Engineer: The binder covers a loop, a neighboring helix and a bit of strand on a DUF7700 domain-containing protein from Poribacteria bacterium.

The target sequence: MANQKHDLVEYPIQDNVRLEAYWRDDAGGRGPAASLYVYDDEIMRFDCFGSDNGHCHFNLRQTRGRRWMYPEGSFQDHIQQSLFDLRTNLNFCLQTHQDERVQEVQIERESLEQAAQQVEAHLLVLADKLQHDIT

The starting antibody Fv: VH: EVQLVESGGGLVQPGGSLRLSCAASGFTFSDYWMVWVRQAPGKGLEWVAFINKDGSNKYYADTMKGRFTISRDNSKNTLYLQMNSLRAEDTAVYYCTRESPRTNSLDVWGQGTLVTVSS VL: DIQMTQSPSSLSASVGDRVTITCSASSSITFLYWYQQKPGKSPKPWIYRATYLQSGVPSRFSGSGSGTDFTLTISSLQPEDFATYYCQHAFGAIDTFGQGTKVEIK

Co-folded model of the target and the binder:
Amino acid sequence: MANQKHDLVEYPIQDNVRLEAYWRDDAGGRGPAASLYVYDDEIMRFDCFGSDNGHCHFNLRQTRGRRWMYPEGSFQDHIQQSLFDLRTNLNFCLQTHQDERVQEVQIERESLEQAAQQVEAHLLVLADKLQHDIT
Amino acid sequence: EVQLVESGGGLVQPGGSLRLSCAASGFTFSDYWMVWVRQAPGKGLEWVAFINKDGSNKYYADTMKGRFTISRDNSKNTLYLQMNSLRAEDTAVYYCTRESPRTNSLDVWGQGTLVTVSS
Amino acid sequence: DIQMTQSPSSLSASVGDRVTITCSASSSITFLYWYQQKPGKSPKPWIYRATYLQSGVPSRFSGSGSGTDFTLTISSLQPEDFATYYCQHAFGAIDTFGQGTKVEIK
């Protein structure tokens, strides 16, 4: 069963490269999330789930299910860490990807930064919504 | 007690083959990514291979060049390393270790098994 | 691939000394780990994600750094701290260890 992306917003960066910001509530956890796609392949996913459940994935097809856990923290802490990882690890993910088309991608730095700021803003709105949505 | 116990090491001639086993106990083996790391005598640690939970993804250091195959049998709680076309530089203690799902560090290590490749 | 270079390769120090070990990556990384290994024993996880101590690691140990340059510091060396320390980059499908730094008694 595919994971549902709620309140999804897409942020184009360049041809064949986009960020997505959304929230999830499924078996993997609940909270704000973001994904980076290159040639419709999910290169990075950030699950900003807060508490002890925030984590990320890199080159997801190659690393199938491997999670890099964040330290215990708030949604906001995990969002901040995720945006840092996006900025610092993206080129490494591209260069080590098994698809040669992905390896050759050069990401426009200013477009990435603009999209990253918009993603951060949307994720923070979602975090506030989810914190006040007591059930 | 969480344990990993390697076996199958020994003396082998260059060009030979050897299969290492690692028996896991005290934890749910199928919930963990598993890793082989080796250490040549008097030298540092060298990552060899890792395998995901169900064995569908396997990854190797470049220096193994398709000579080694990592595998697992979750019904037997056992990790394997098939080593073919062995060379003198493959002489090392081979450690079985697991990746912590919490920290991604290699949190439990076996005692290692010595592989000696010599004429 | 990322190359991990530790400095120094070995050092001699006295109990009570402040010891600093460095690990340099050939390009910027985020996922850096430290391990302690005593002679004849298997490695133990020590620090994860550059700065977080594993459970049971004494507070005299600390990790710092980001980008390409990382350090492990022992604020006041104790007899049980004489060991070899390895840094490791673990990312995606590839793991790389530094060559190790041996801390010896003077």

What does that surface offer?

Analyst: The loop presents R64, R66, W68 and M69, the helix D85, N89 and F92, and the strand F58. Numbering is sequential along each chain; residues marked heavy or light are the binder's, and the rest are the target's. Every structure and binding effect here is computed, not measured.

Engineer: With the starting design as the reference, how does heavy E99Q, in CDR-H3, fare?

Analyst: It ranks worse. Heavy E99 forms a salt bridge with R66, and the neutral amide yields no reliable pose, suggesting that the charge matters.

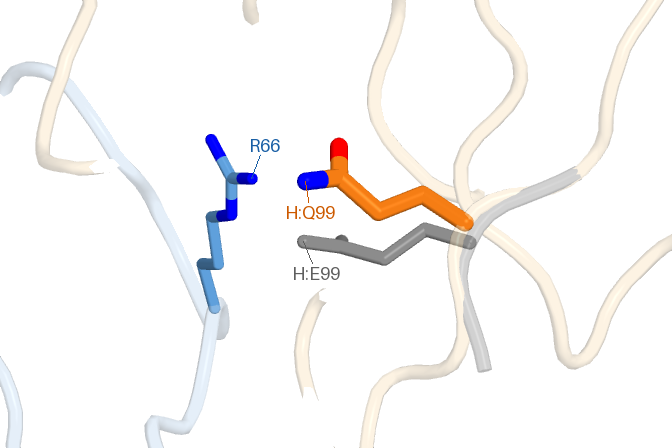
Heavy E99Q near R66, overlaid on the earlier design's pose, with the old side chain gray, the new one orange and target residues blue. Dashes in these pictures mark polar contacts in a single prediction; the discussion ignores those that don't recur across predictions.

Engineer: And heavy N104D, in the same loop?

Analyst: That is computed to be unfavorable. Heavy N104 hydrogen-bonds to the R67 backbone and rests against W68. Aspartate leaves the pose uncertain, perhaps because it cannot donate a hydrogen bond.

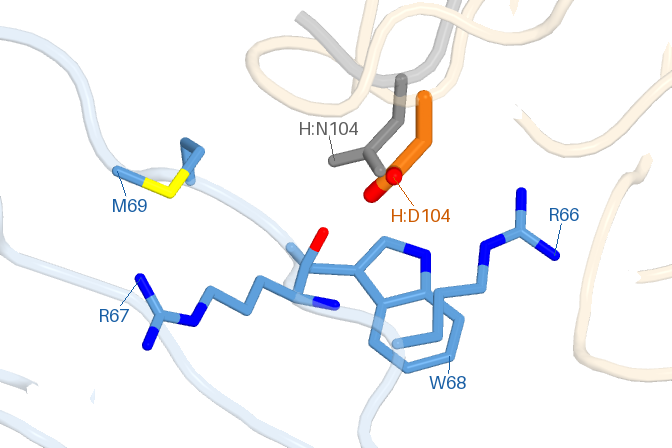
Heavy N104D with target residues R66 through M69.

Engineer: What about heavy N104Q?

Analyst: It is inferior by the score, again without a dependable pose. Glutamine keeps the amide but is longer, so the site probably needs both asparagine's chemistry and its reach.

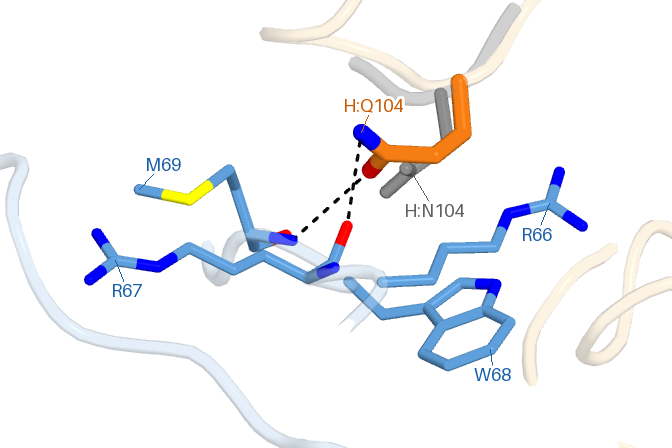
Heavy N104Q beside R66, R67, W68 and M69.

Engineer: How does heavy N57T do in CDR-H2?

Analyst: It ranks about the same. Asparagine only grazes Q62 and R64, and threonine grazes R64, so little is at stake.

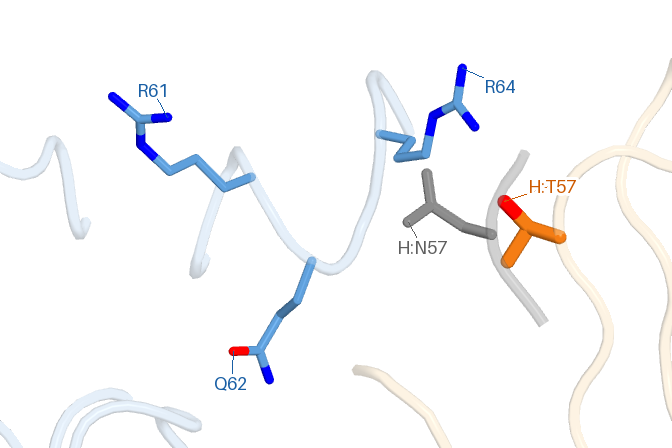
Heavy N57T with R61, Q62 and R64.

Engineer: And its neighbor, heavy S56D?

Analyst: This design ranks better and becomes the reference. Serine hardly reaches R64, whereas aspartate forms a salt bridge with it, plausibly adding attraction to the positively charged loop.

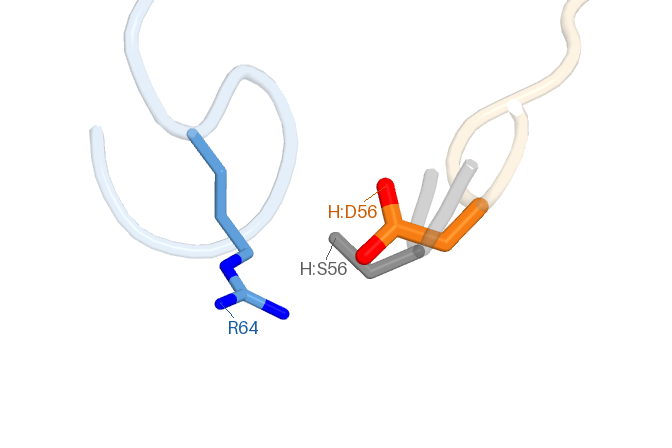
Heavy S56D beside R64.

Engineer: What does light I94S do in CDR-L3?

Analyst: It is computed to be roughly neutral. Isoleucine lies against F92 and serine merely brushes it, so this contact seems dispensable.

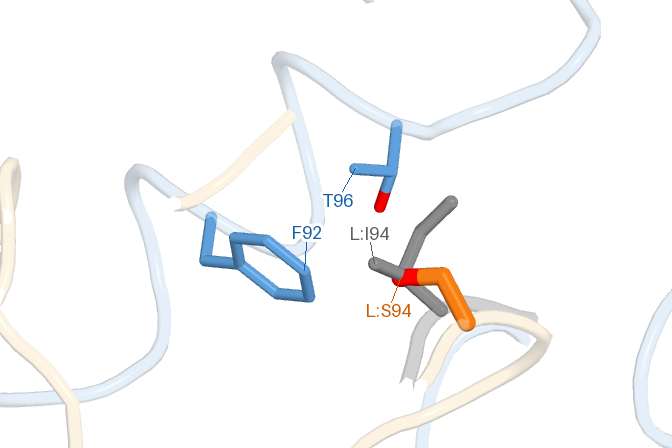
Light I94S with F92 and T96.

Engineer: And light F91L, in that loop too?

Analyst: It ranks far better and is the new reference. Phenylalanine contacts F58, N89, F92 and C93, and leucine keeps all but C93. Meanwhile, light I29 meets F92 and light D95 gains a salt bridge with R66. The smaller hydrophobic side chain may let the surrounding loops settle more closely.

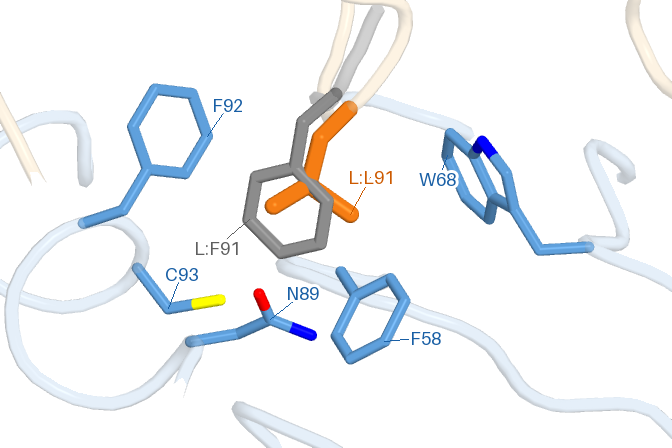
Light F91L among F58, W68, N89, F92 and C93.

Engineer: What happens with light L91W?

Analyst: The design is far inferior by the score. Tryptophan keeps F58 and F92 but trades N89 for Q62, T63 and T96. Light I29 loses F92, and light T30 loses its D85 hydrogen bond and T88 contact. The bulky ring appears to displace CDR-L1 from the helix.

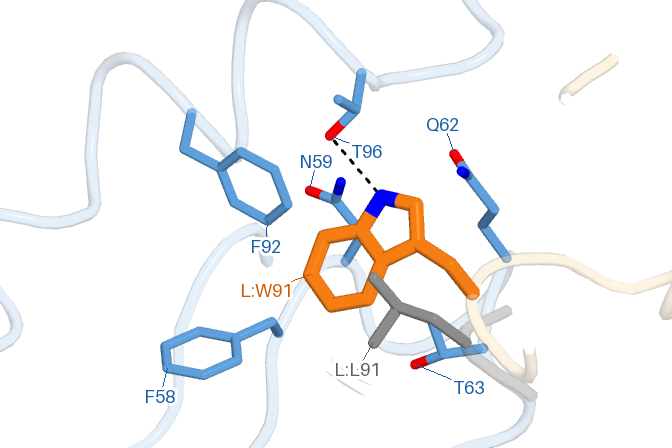
Light L91W with F58, Q62, T63, F92 and T96, the old binder overlaid on the new pose.

Engineer: How about heavy F50Y in CDR-H2?

Analyst: The ranking is essentially unchanged, so phenylalanine stays. Both rings lie against R66, and tyrosine adds a hydrogen bond to it. The contacts don't explain why that brings no gain.

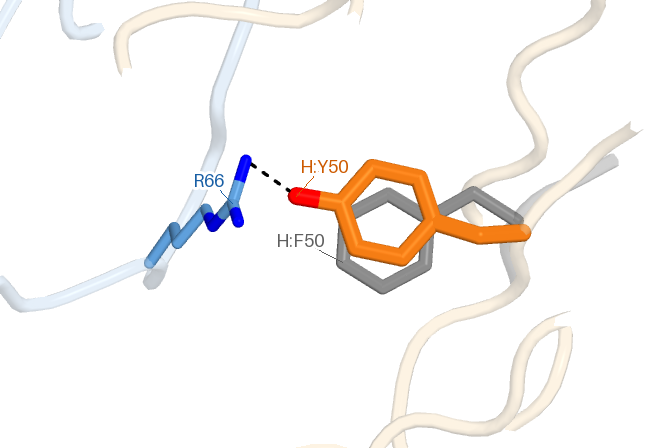
Heavy F50Y beside R66.

Engineer: And light A90F in CDR-L3?

Analyst: That mutation is computed to be strongly unfavorable. Alanine's backbone hydrogen bond to W68 gives way to ring packing against R66 and W68. Light I94 gains F92 and T96, but heavy R102 loses M69, light I29 loses F92, and light T30 loses its backbone bond to N89. There is probably too little room for a ring.

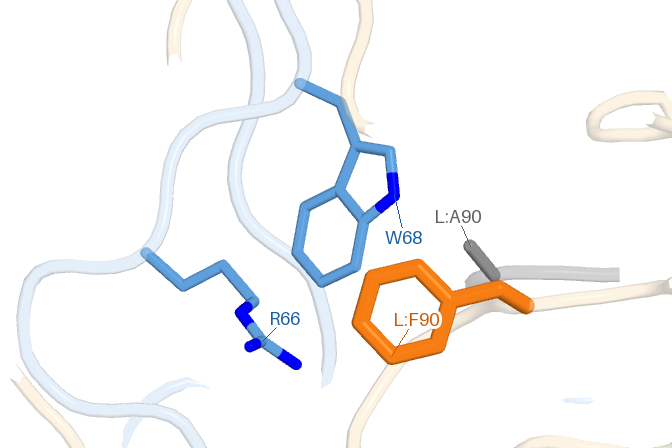
Light A90F with R66 and W68.

Engineer: What comes of heavy F50E/N104L with light L91N?

Analyst: Together they rank far worse. No trustworthy pose emerges. The combination removes the ring against R66, the amide bonded to the R67 backbone and the leucine between F58 and F92. Any of these could matter, and their effects cannot be separated.

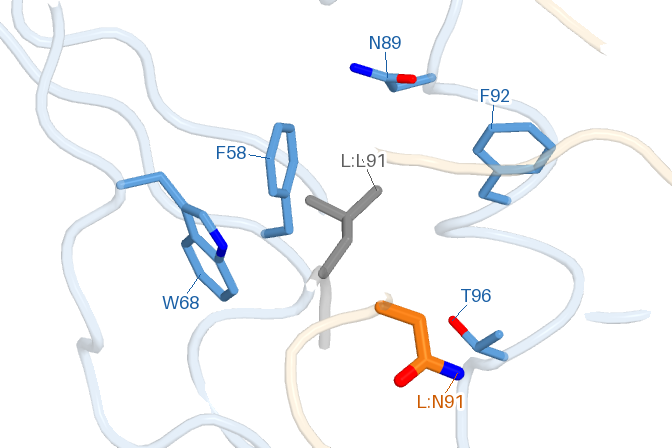
Light L91N with F58, W68, N89, F92 and T96.

Engineer: And heavy D56I with light R49M/D95I?

Analyst: By the score, this is much inferior. Heavy D56, only skimming R64 in this reference, becomes an isoleucine that packs against it. In CDR-L2, light M49 touches P71 in place of arginine's Y70 contact and D85 salt bridge. Light I95 gives up the R66 salt bridge and finds no lasting partner. Lost charge pairing is a plausible cause, though other contacts shift too and no mutation is isolated.

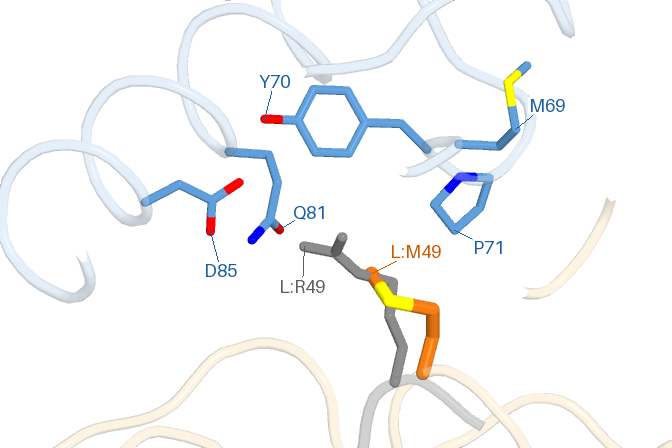
Light R49M with M69, Y70, P71, Q81 and D85.

Engineer: What about heavy P101D/T103N with light F31L?

Analyst: The combination is computed to be favorable and becomes the reference. In CDR-H3, heavy D101 grazes M69 as proline does, and heavy N103 comes just within reach of it. In CDR-L1, light L31 keeps phenylalanine's F58 and W68 contacts but drops C56. Heavy N104 gains a hydrogen bond to the M69 backbone and light R49 reaches P71, while heavy R102 loses its D52 backbone bond and its packing against D52 and M69. The rearrangement may help, but no single mutation can take the credit.

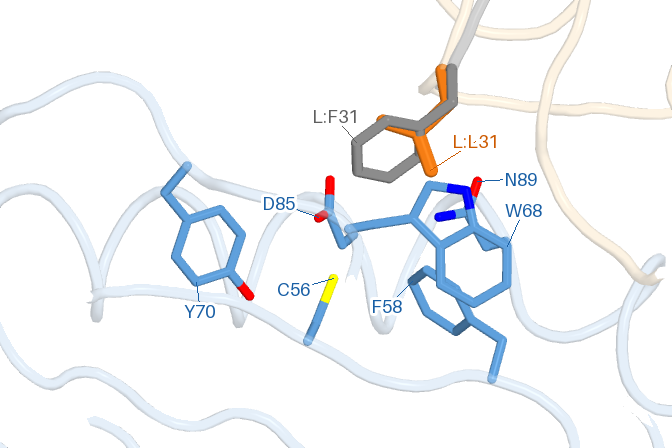
Light F31L with C56, F58, W68, Y70, D85 and N89.

Engineer: How does light L91A compare?

Analyst: It ranks worse. Alanine still touches F58 and F92 but loses N89, and heavy N57 loses a hydrogen bond to R64. Alanine likely underfills a space that the aromatic residues crowd.

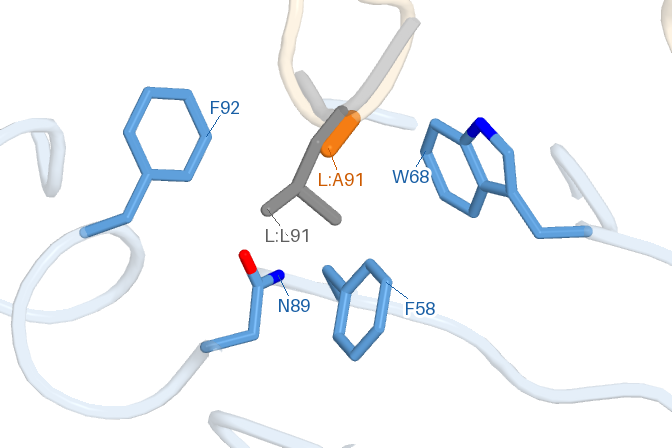
Light L91A with F58, W68, N89 and F92.

Engineer: And light R49D?

Analyst: That is computed to be highly unfavorable. Arginine bonds to the M69 backbone, lies along Y70, P71 and Q81, and pairs with D85. With aspartate, the binder's placement is uncertain; a short acid probably cannot span those partners and may repel D85.

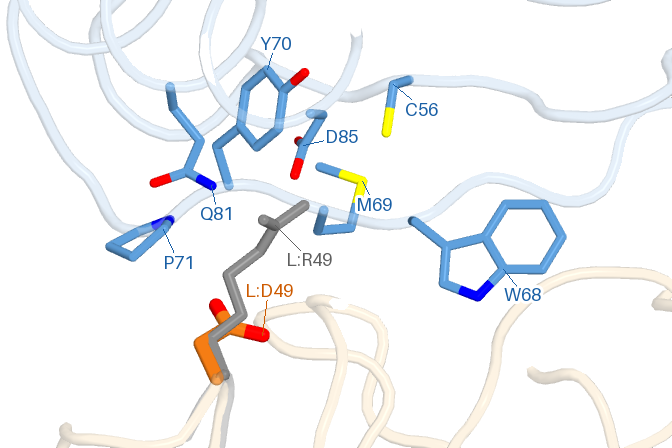
Light R49D with W68 through P71, C56, Q81 and D85.

Engineer: Which design is best overall?

Analyst: The one carrying heavy S56D/P101D/T103N and light F31L/F91L. It ranks far better than the start and has a confidently predicted interface.

Its sequence: VH: EVQLVESGGGLVQPGGSLRLSCAASGFTFSDYWMVWVRQAPGKGLEWVAFINKDGDNKYYADTMKGRFTISRDNSKNTLYLQMNSLRAEDTAVYYCTRESDRNNSLDVWGQGTLVTVSS VL: DIQMTQSPSSLSASVGDRVTITCSASSSITLLYWYQQKPGKSPKPWIYRATYLQSGVPSRFSGSGSGTDFTLTISSLQPEDFATYYCQHALGAIDTFGQGTKVEIK

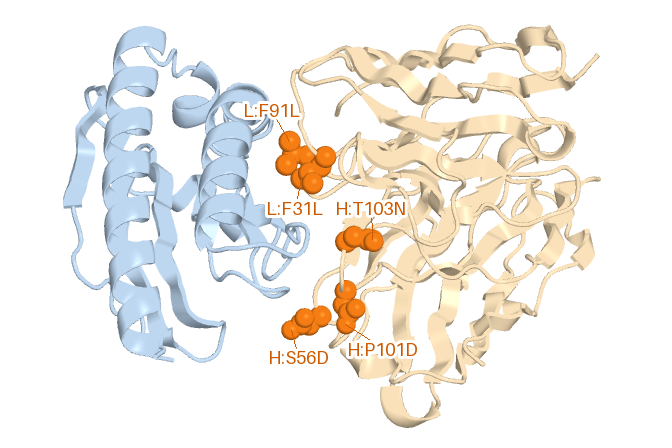
The final complex, with the target pale blue, the binder pale orange and side chains that differ from the start as orange spheres.

Engineer: So what does this target want from a binder?

Analyst: The predictions favor acids facing its arginine-rich loop: heavy E99 and light D95 at R66, and heavy D56 near R64, though that salt bridge does not persist. They favor asparagine at heavy 104 for the loop's backbone, and arginine at light 49 opposite D85. Against F58 and F92, light 91 does best as a medium-sized hydrophobic leucine. Light L31 covers F58 and W68, light T30 bonds to the helix, and light 90 is better left small. Heavy 50 accepts phenylalanine or tyrosine, and heavy 57 and light 94 tolerate the small polar replacements tried. The predictions argue against removing paired charges, altering heavy N104, or putting bulky rings at light 90 and 91, even when they add contacts.